# Lab notebook: a minibinder against a cyclic phosphodiesterase-like protein

The target is a cyclic phosphodiesterase-like protein from Shimia, possibly one domain of it. The binder is a minibinder of 75 residues. All structures and outcomes here are computed, not measured: each binding change reflects how a structure prediction model scores the variant's interface.

Target sequence: MNTSADLFSLWLLLPPDVSKRLRQHINRLSELADSPRFEPHITIASDLTWEDCLEIEHKASILNCTQEDTLRFDRIAWGERYFQSIYLPVRLPAPIAALREEAFAKRDVQPDFPPHISVAYGAKKSPELGAPIAEIEDEFSGLQTAIGSFALVASSENRPISQWKILRTTSARIHNPD

Starting binder, the first parent sequence: MAEKEEFDEELKTLRIEDEDGNIYVAILTDDGYLYMSADYDGDNDEFEDFDEKFKEIFAKAKKFFIDKGLLKAAA

The predicted pose of the binder on its target:
């Protein structure tokens, strides 16, 4: 591994109104769990070189995906890994799911975790989180929403979350309807 | 529109600059899709405002291409 190389990610964002709600919940859990704050997102590609990440970004910009393709949120879940701690699994539109699989193949790594939106990183289980988590479950479980934009990000497992930086946003493209 | 606009008819590309100097490039592809990109060099805590503005500018770009007769309005 090249420890001096910058690594990059591609995120799928939510529509601004959904992101605003998710951000509020992330910030609440951050205060209760003393965990970092971050922009809500679904990871499509992670820990890639600049060149590989640009290739995936380009493929995202030309996907045959319409604004009628939606995300579906599943029930909130708990994991034991730092970056899969408290999260909402999501069902991606098929073209985006395929792009995600291609991006993971560039790392020569089997995806060992399904698509999801984290609401907390590294959170320890505690009774005070029960009510906030129940509120997230009530608001988002089973929700269908439009996709947002794709974001090119300076982000990696080894970069402090406070140093993650969004570099560029690209809309999902819309078709010229009949 | 209050923002500065430049449109290239041959490339079907609309370039918009907002009052903060952000540059949005909207492209209508030959196969009939519209998309837009913008570089962001602001702070992370300002991204929410940028993302909201990005959506507003994209809606204006969509309207621009509809008004030019290059993109059809959704039914």
């Amino acid at each position: 591994m090249n420890t001096s190389a910058d690594l990059f990610s591609l995120w799928l964002l939510l529509p601004p109104d959904v992101s605003k709600r998710l951000r509020q919940h992330i910030n609440r859990l951050s205060e209760l769990a003393d965990s970092p704050r971050f922009e809500p997102h679904i990871t499509i590609a992670s820990d890639l070189t600049w060149e590989d990440c640009l290739e995936i970004e380009h493929k995202a910009s030309i996907l045959n995906c319409t604004q009628e393709d939606t995300l579906r949120f599943d029930r909130i879940a708990w994991g034991e890994r730092y970056f899969q701690s408290i999260y909402l699994p999501v069902r991606l539109p098929a073209p985006i799911a395929a792009l995600r699989e291609e991006a993971f193949a560039k790392r020569d790594v089997q995806p060992d975790f399904p698509p999801h939106i984290s609401v907390a990183y590294g959170a320890k289980k505690s009774p005070e989180l029960g009510a906030p988590i129940a509120e997230i479950e009530d608001e988002f479980s089973g929700l269908q929403t439009a996709i947002g934009s794709f974001a090119l990000v300076a982000s990696s497992e080894n970069r402090p979350i406070s140093q993650w930086k969004i570099l560029r946003t690209t809309s999902a493209r819309i078709h010229n309807p009949d | 529109m209050a923002e500065k606009e430049e449109f290239d008819e041959e490339l079907k590309t609309l370039r918009i600059e907002d009052e903060d100097g952000n540059i949005y490039v909207a492209i209508l592809t030959d196969d009939g899709y519209l998309y837009m990109s913008a570089d962001y060099d602001g702070d992370n805590d300002e991204f929410e405002d940028f993302d909201e503005k990005f959506k507003e500018i994209f809606a204006k770009a969509k309207k621009f291409f509809i008004d030019k007769g290059l993109l059809k309005a959704a039914a």

## The site

The target offers an exposed strand, K165 to S171, running into a tail, A172 to D178. Nearby lie the hydrophobic L13, I166 and I174, the basic R23, R168 and R173, and the acidic E39.

The binder meets this site with three parts. Its strand 4 (G32 to D39) pairs with the target's strand and tail through backbone hydrogen bonds, while side chains reach out: Y33 and Y35 pack on target R173, S37 hydrogen-bonds to T170, and D39 forms a salt bridge with R168. Its helix 1 lays F47, F54 and F58 on the target, with E48 paired to R23. Its C-terminal segment, L70 to K72, touches the target's tail at N176 to D178.

## 1. Y35→E with S37→Y

The Y35→E, S37→Y mutant's predicted binding to the target falls far short of the parent sequence. In the parent sequence, binder Y35 packs on target S61 and R173, and S37 hydrogen-bonds to T170. E35 gains a hydrogen bond to S61 and a salt bridge with R173; Y37 still packs on T170 but loses the hydrogen bond. D39 also loses its salt bridge with R168. The bulk of Y37 possibly disturbs its neighbors, but the pair cannot be separated. The parent sequence stays.

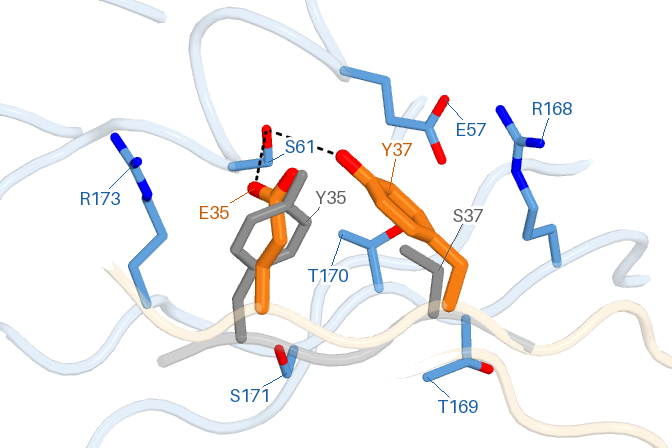
Close-up of Y35→E and S37→Y, old side chains gray and new ones orange, with target residues including S61, T170 and R173 in blue. In every panel, a dashed line is a polar contact in that particular model; only those that persist from model to model count as bonds in the text.

## 2. F50→Q with L71→I

As a result of F50→Q and L71→I, predicted affinity toward the target is lost, by a large margin. Binder F50, on helix 1, only grazes target T169, while L71, in the C-terminal segment, packs on N176. In the mutant the whole binder sits differently: Q50 hydrogen-bonds to target R72, and I71 has no lasting contact. Swapping an aromatic for a polar side chain may weaken the original placement, though either change could be responsible. The parent sequence stays.

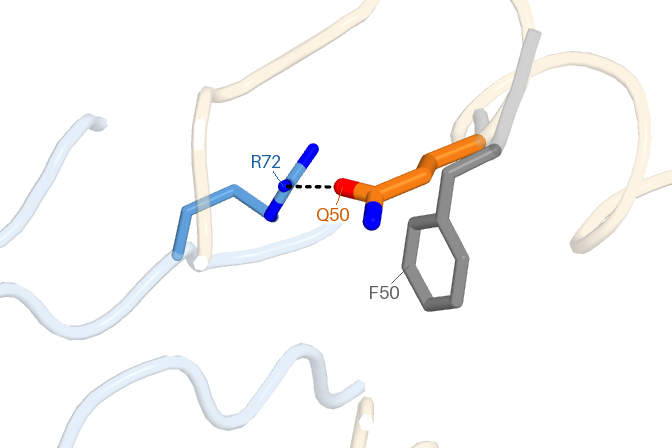
Close-up of F50→Q, with the old binder laid onto the new pose and target R72 drawn.

## 3. Y40→V with G42→D

The Y40→V, G42→D mutant does not keep pace with the parent sequence; its predicted binding is far worse. Binder Y40, just past strand 4, packs on target I166 and pairs backbone to backbone with L167. G42 gives a backbone hydrogen bond to K165. The model finds no reliable placement for the mutant, so there are no new contacts to read. Valine offers less surface than tyrosine to cover I166, a possible part of the loss. The parent sequence stays.

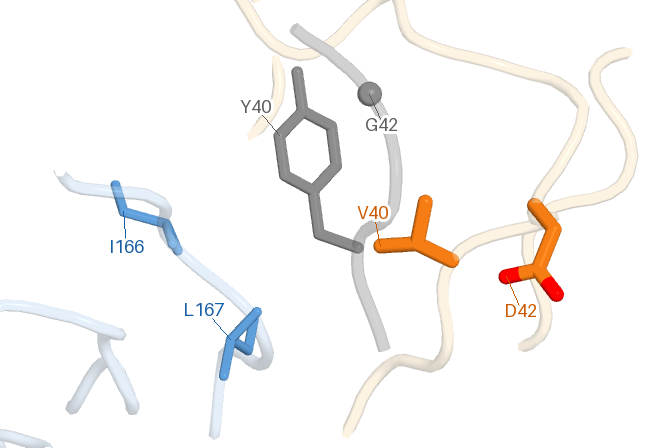
Close-up of Y40→V and G42→D, with the variant laid onto the earlier design's pose and target I166 and L167 drawn.

## 4. T29→Y with L34→W

All told, the T29→Y, L34→W mutant is predicted to bind the target much more weakly. Binder T29, on strand 3, lies at the edge of contact with target R173; L34, on strand 4, pairs through its backbone with I174. The prediction gives the mutant no dependable pose. Both changes add a large aromatic ring, and the site may not have room for that much bulk, but which one does the harm is unresolved. The parent sequence stays.

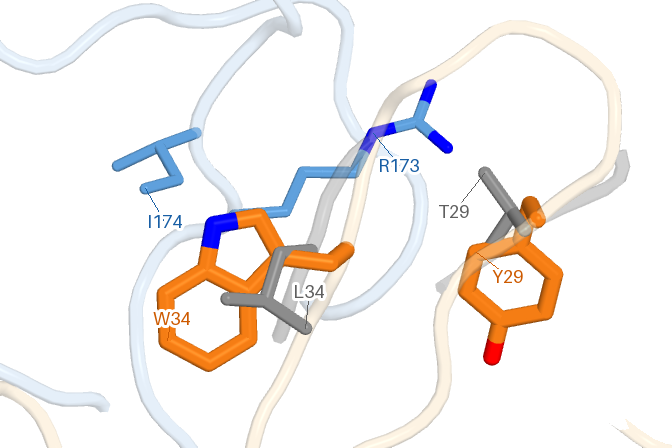
Close-up of T29→Y and L34→W, with the variant laid onto the earlier design's pose and target R173 and I174 drawn.

## 5. L71→Y

Within the binder, the L71→Y change sharply decreases its predicted affinity for the target. L71 packs on target N176, beside the backbone hydrogen bonds that binder L70 and K72 make to that same residue. With tyrosine the modelled complex becomes too uncertain to interpret. This is a single change, so the drop belongs to it; the larger, more polar side chain probably fits poorly here. The parent sequence stays.

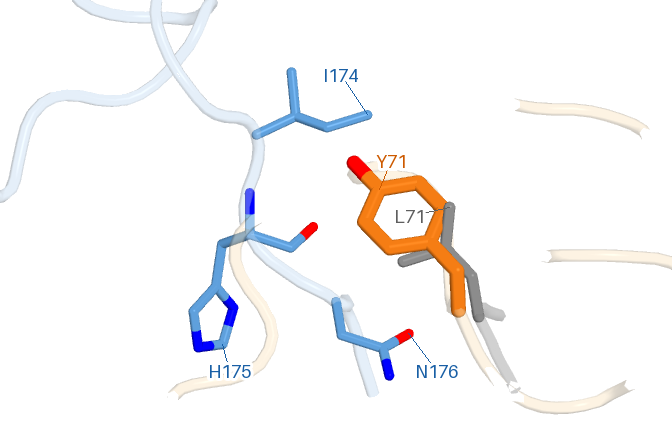
Close-up of L71→Y, with the variant laid onto the earlier design's pose and target I174, H175 and N176 drawn.

## 6. M36→Y with A74→M

Next to the parent sequence, the M36→Y, A74→M mutant is predicted to bind the target far worse. Binder M36, mid-strand, holds target S171 through backbone hydrogen bonds, and A74, near the C-terminus, only brushes P177. No trustworthy pose emerges for the mutant. A bulky ring at position 36 might interfere with the strand pairing, but A74→M came along with it. The parent sequence stays.

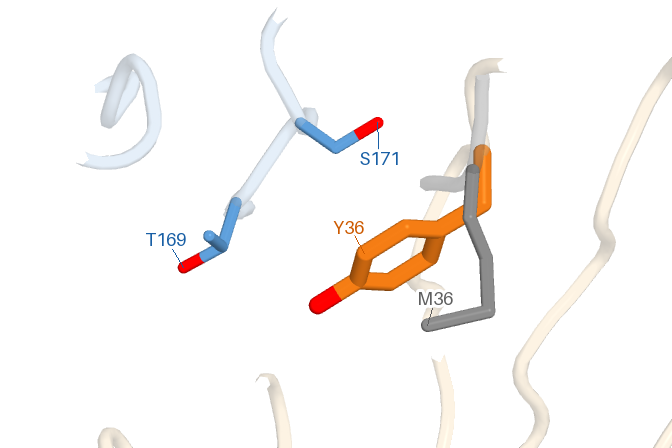
Close-up of M36→Y, with the variant laid onto the earlier design's pose and target T169 and S171 drawn.

## 7. L34→F with D51→E

The L34→F, D51→E mutant's predicted binding to the target outperforms the parent sequence. F34 keeps the backbone pairing with target I174 and now packs on it too. On helix 1, D51 merely skirts L14 and P16, whereas E51 forms a salt bridge with R23, despite sitting close to the like-charged E39. The binder gives up D31's salt bridge with R173 and Y33's packing on I174. The added hydrophobic and charge-paired contacts plausibly outweigh these losses, with credit unassigned between the two. Both changes carry forward in the new parent sequence.

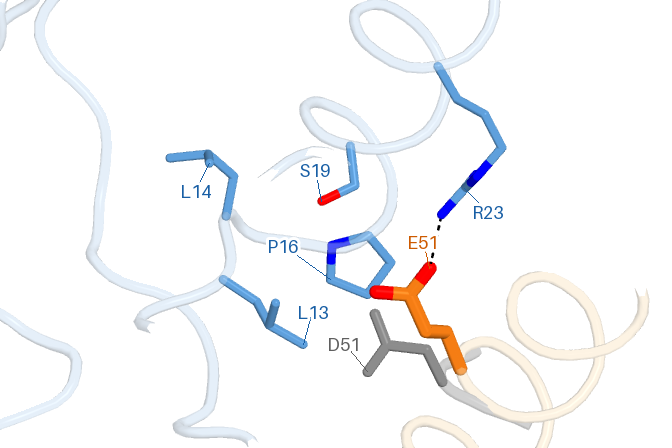
Close-up of D51→E, with target residues including L14, P16 and R23 drawn.

## 8. Y40→E with F50→E

As a result of Y40→E and F50→E, predicted affinity toward the target is lost, again heavily. The parent sequence has Y40 packed on target I166 and F50 at the margin of T169. The model cannot place the mutant with confidence. Two aromatic side chains become negatively charged, and a charge is a poor partner for hydrophobic I166, which may contribute. The parent sequence stays.

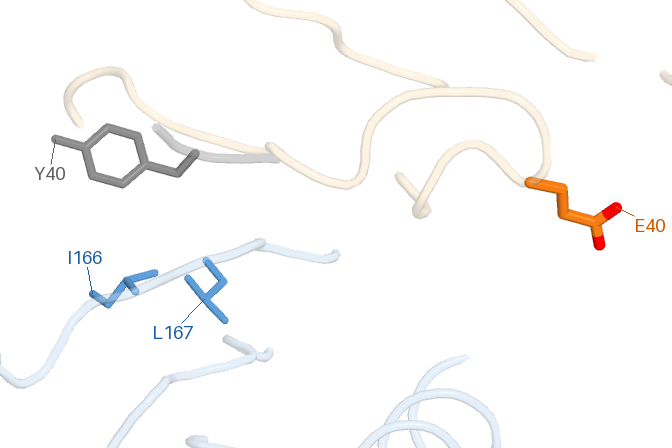
Close-up of Y40→E, with the variant laid onto the earlier design's pose and target I166 and L167 drawn.

## 9. E3→Y with S37→T

The E3→Y, S37→T mutant roughly parallels the parent sequence in predicted binding. Binder residue 3 has no lasting target contact before or after. T37 keeps S37's hydrogen bond to target T170 and its packing there, and its side chain adds a hydrogen bond to the backbone of T169. Serine and threonine share a hydroxyl group, which likely explains why so little changes. The parent sequence stays, with S37.

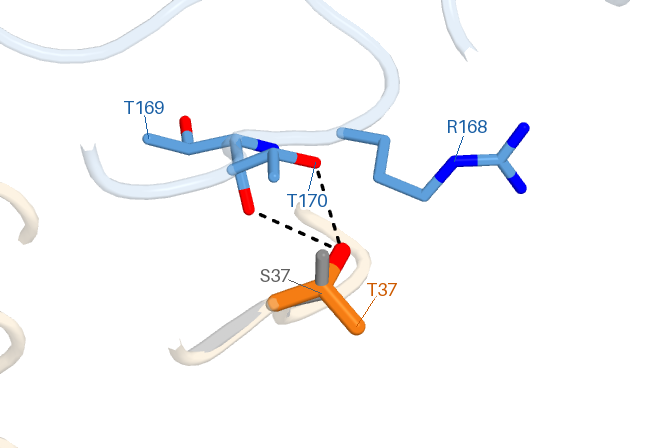
Close-up of S37→T, with target R168, T169 and T170 drawn.

## 10. M36→Q

All told, the M36→Q mutant is predicted to bind the target more weakly. Q36 retains the backbone pairing with target S171 but loses a further backbone hydrogen bond to it. Nearby, G32 and F34 lose their backbone pairings with N176 and I174, while D31 regains a salt bridge with R173. The weaker strand pairing fits the drop, although the contacts don't show why glutamine should cause it. The parent sequence stays, with M36.

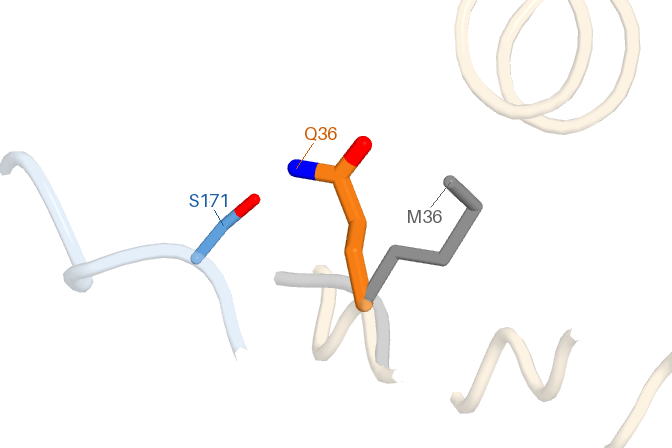
Close-up of M36→Q, with target S171 drawn.

## 11. F34→L with A38→Q

Within the binder, the F34→L and A38→Q changes greatly decrease its predicted affinity for the target. L34 keeps the backbone pairing with target I174 but loses F34's packing on it. Q38 keeps A38's backbone pairing with T169. Elsewhere D31 gains a salt bridge with R173, and Y35 no longer packs on T170. Less hydrophobic cover over I174 may account for part of the fall, but the contacts look too similar to explain its size. The parent sequence stays.

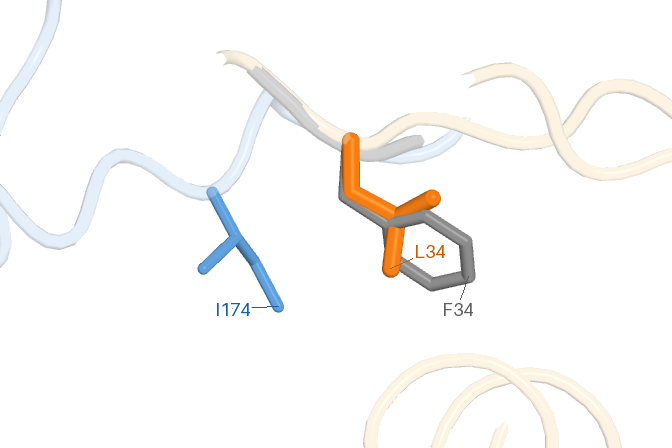
Close-up of F34→L, with target I174 drawn.

## 12. A2→N

Next to the parent sequence, the A2→N mutant is predicted to bind the target about equally well. Residue 2 sits in the binder's N-terminal loop and has no lasting target contact as alanine or as asparagine. A small change away from the interface would be expected to matter little. The parent sequence stays, with A2.

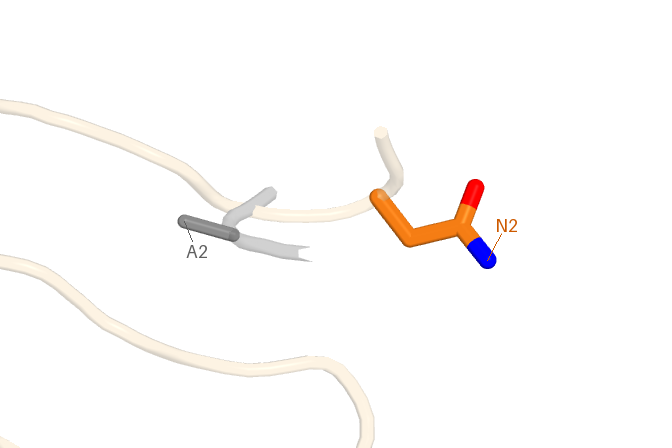
Close-up of A2→N, with the old binder laid onto the new pose and no target residue near enough to draw.

## 13. K55→W

The K55→W mutant's predicted binding to the target outperforms the parent sequence. Lysine on helix 1 makes only glancing contact with target P16; W55 packs on P16, G148 and S171. D31 also regains its salt bridge with R173, while F47 loses packing on T169 and K72 loses packing on P177. The broad aromatic side chain probably covers surface that lysine leaves open. As a lone change, K55→W earns the gain, and it carries forward.

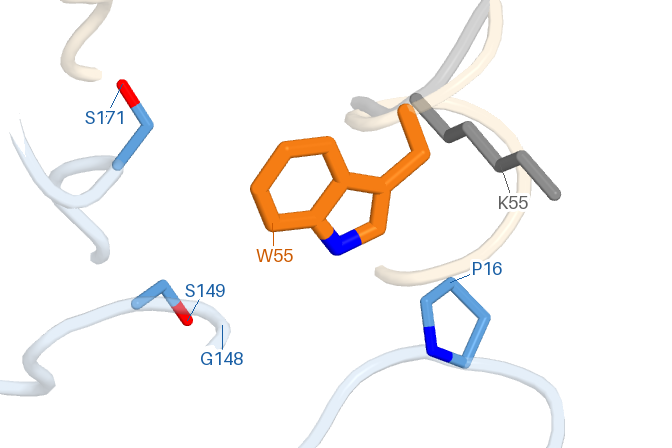
Close-up of K55→W, with target P16, G148, S149 and S171 drawn.

## 14. L28→M with F54→Q

As a result of L28→M and F54→Q, predicted affinity toward the target is lost. M28, on strand 3, newly packs on target N176. On helix 1, F54 packs on T169 and S171; Q54 keeps T169, adding a hydrogen bond, but leaves S171. D39's salt bridge with R168 disappears as well. Replacing an aromatic side chain with a polar one may thin the hydrophobic cover, though the two changes are not separated. The parent sequence stays.

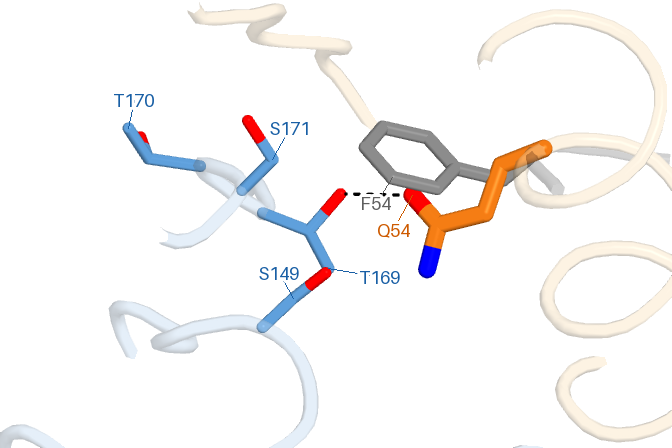
Close-up of F54→Q, with target S149, T169, T170 and S171 drawn.

## 15. M36→Q with A74→K

The M36→Q, A74→K mutant surpasses the parent sequence in predicted binding. This time Q36 keeps both kinds of backbone hydrogen bond to target S171. K74 just reaches P177, F34 packs on I174, and N44 hydrogen-bonds to the backbone of S162. D31's salt bridge with R173 is lost. M36→Q fared worse alone in trial 10, before W55 was present, so its value may depend on context; W55, K74 or both could matter. Both changes carry forward.

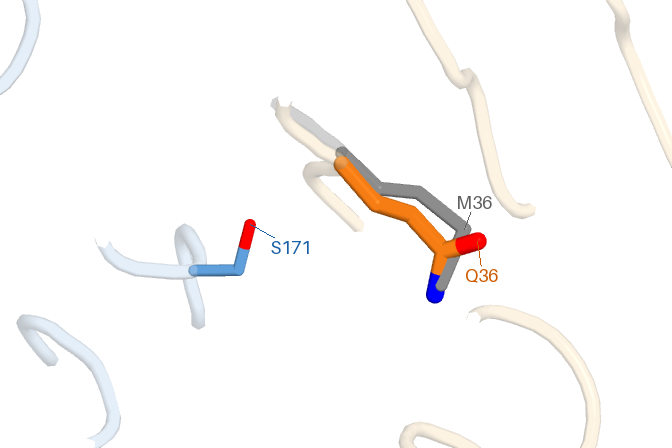
Close-up of M36→Q, with target S171 drawn.

## 16. A38→M with D39→K

All told, the A38→M, D39→K mutant is predicted to bind the target much more weakly. In the parent sequence, A38 pairs through its backbone with target T169, and D39 forms a salt bridge with R168. The mutant gets no pose firm enough to read. Lysine puts a positive charge where the partner is also positive, so repulsion is a likely contributor, with A38→M's share unknown. The parent sequence stays.

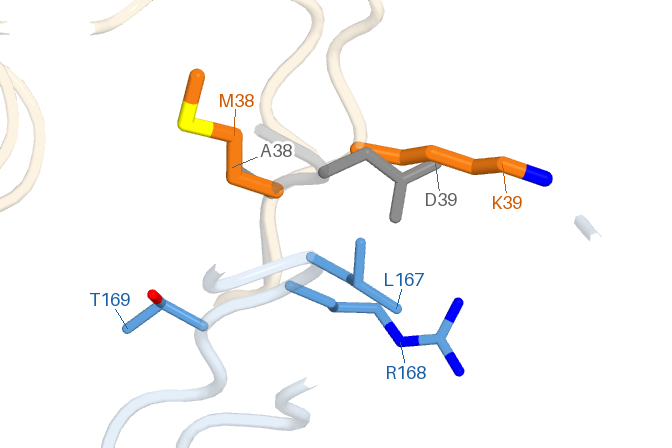
Close-up of A38→M and D39→K, with the variant laid onto the earlier design's pose and target L167, R168 and T169 drawn.

## The final design

The overall best is the mutant from trial 15, carrying L34→F, D51→E, K55→W, M36→Q and A74→K. It is predicted to bind far better than the starting binder, and its modelled interface is confident. Whether it binds in reality is unknown.

Final binder sequence: MAEKEEFDEELKTLRIEDEDGNIYVAILTDDGYFYQSADYDGDNDEFEDFEEKFWEIFAKAKKFFIDKGLLKAKA

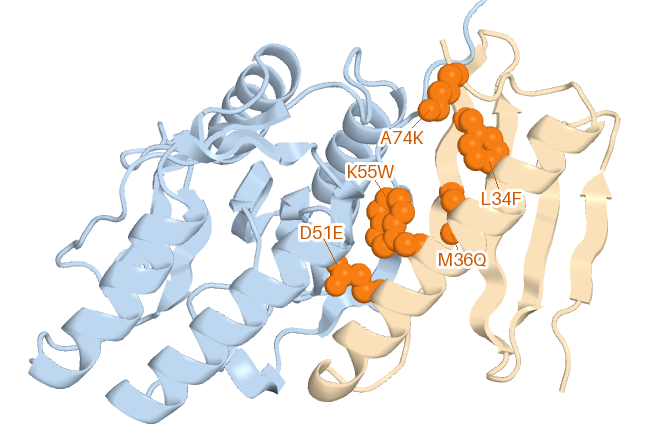
The whole final complex, target in pale blue and binder in pale orange, with the side chains that differ from the start shown as orange spheres.

## What this target wants from a binder

The predictions favor a strand that pairs with target residues 167 to 176, backbone to backbone, with side chains that suit each neighbor. Position 34 does best as phenylalanine, over I174; leucine and tryptophan appear only in losing pairs there. Position 37 wants a small hydroxyl side chain, serine or threonine, facing T170. Position 39 suits an acid opposite R168, and lysine there looks risky. Position 36 accepts glutamine only in the later background.

On the helix, the clearest lesson is W55, a large aromatic over P16, G148 and S171. Phenylalanine at 54 and acids at 48 and 51, near R23, also fit the favored model. Past the strand, Y40 seems worth keeping, since valine and glutamate both arrive in pairs that fall far behind. In the C-terminal segment, L71 should stay: tyrosine alone is heavily penalized.

What to avoid, then, is extra bulk at 71, positive charge facing R168, and polar or charged replacements for the helix's aromatics, the last two with some doubt because those changes came in pairs. Changes far from the interface, such as A2→N, are predicted to gain little.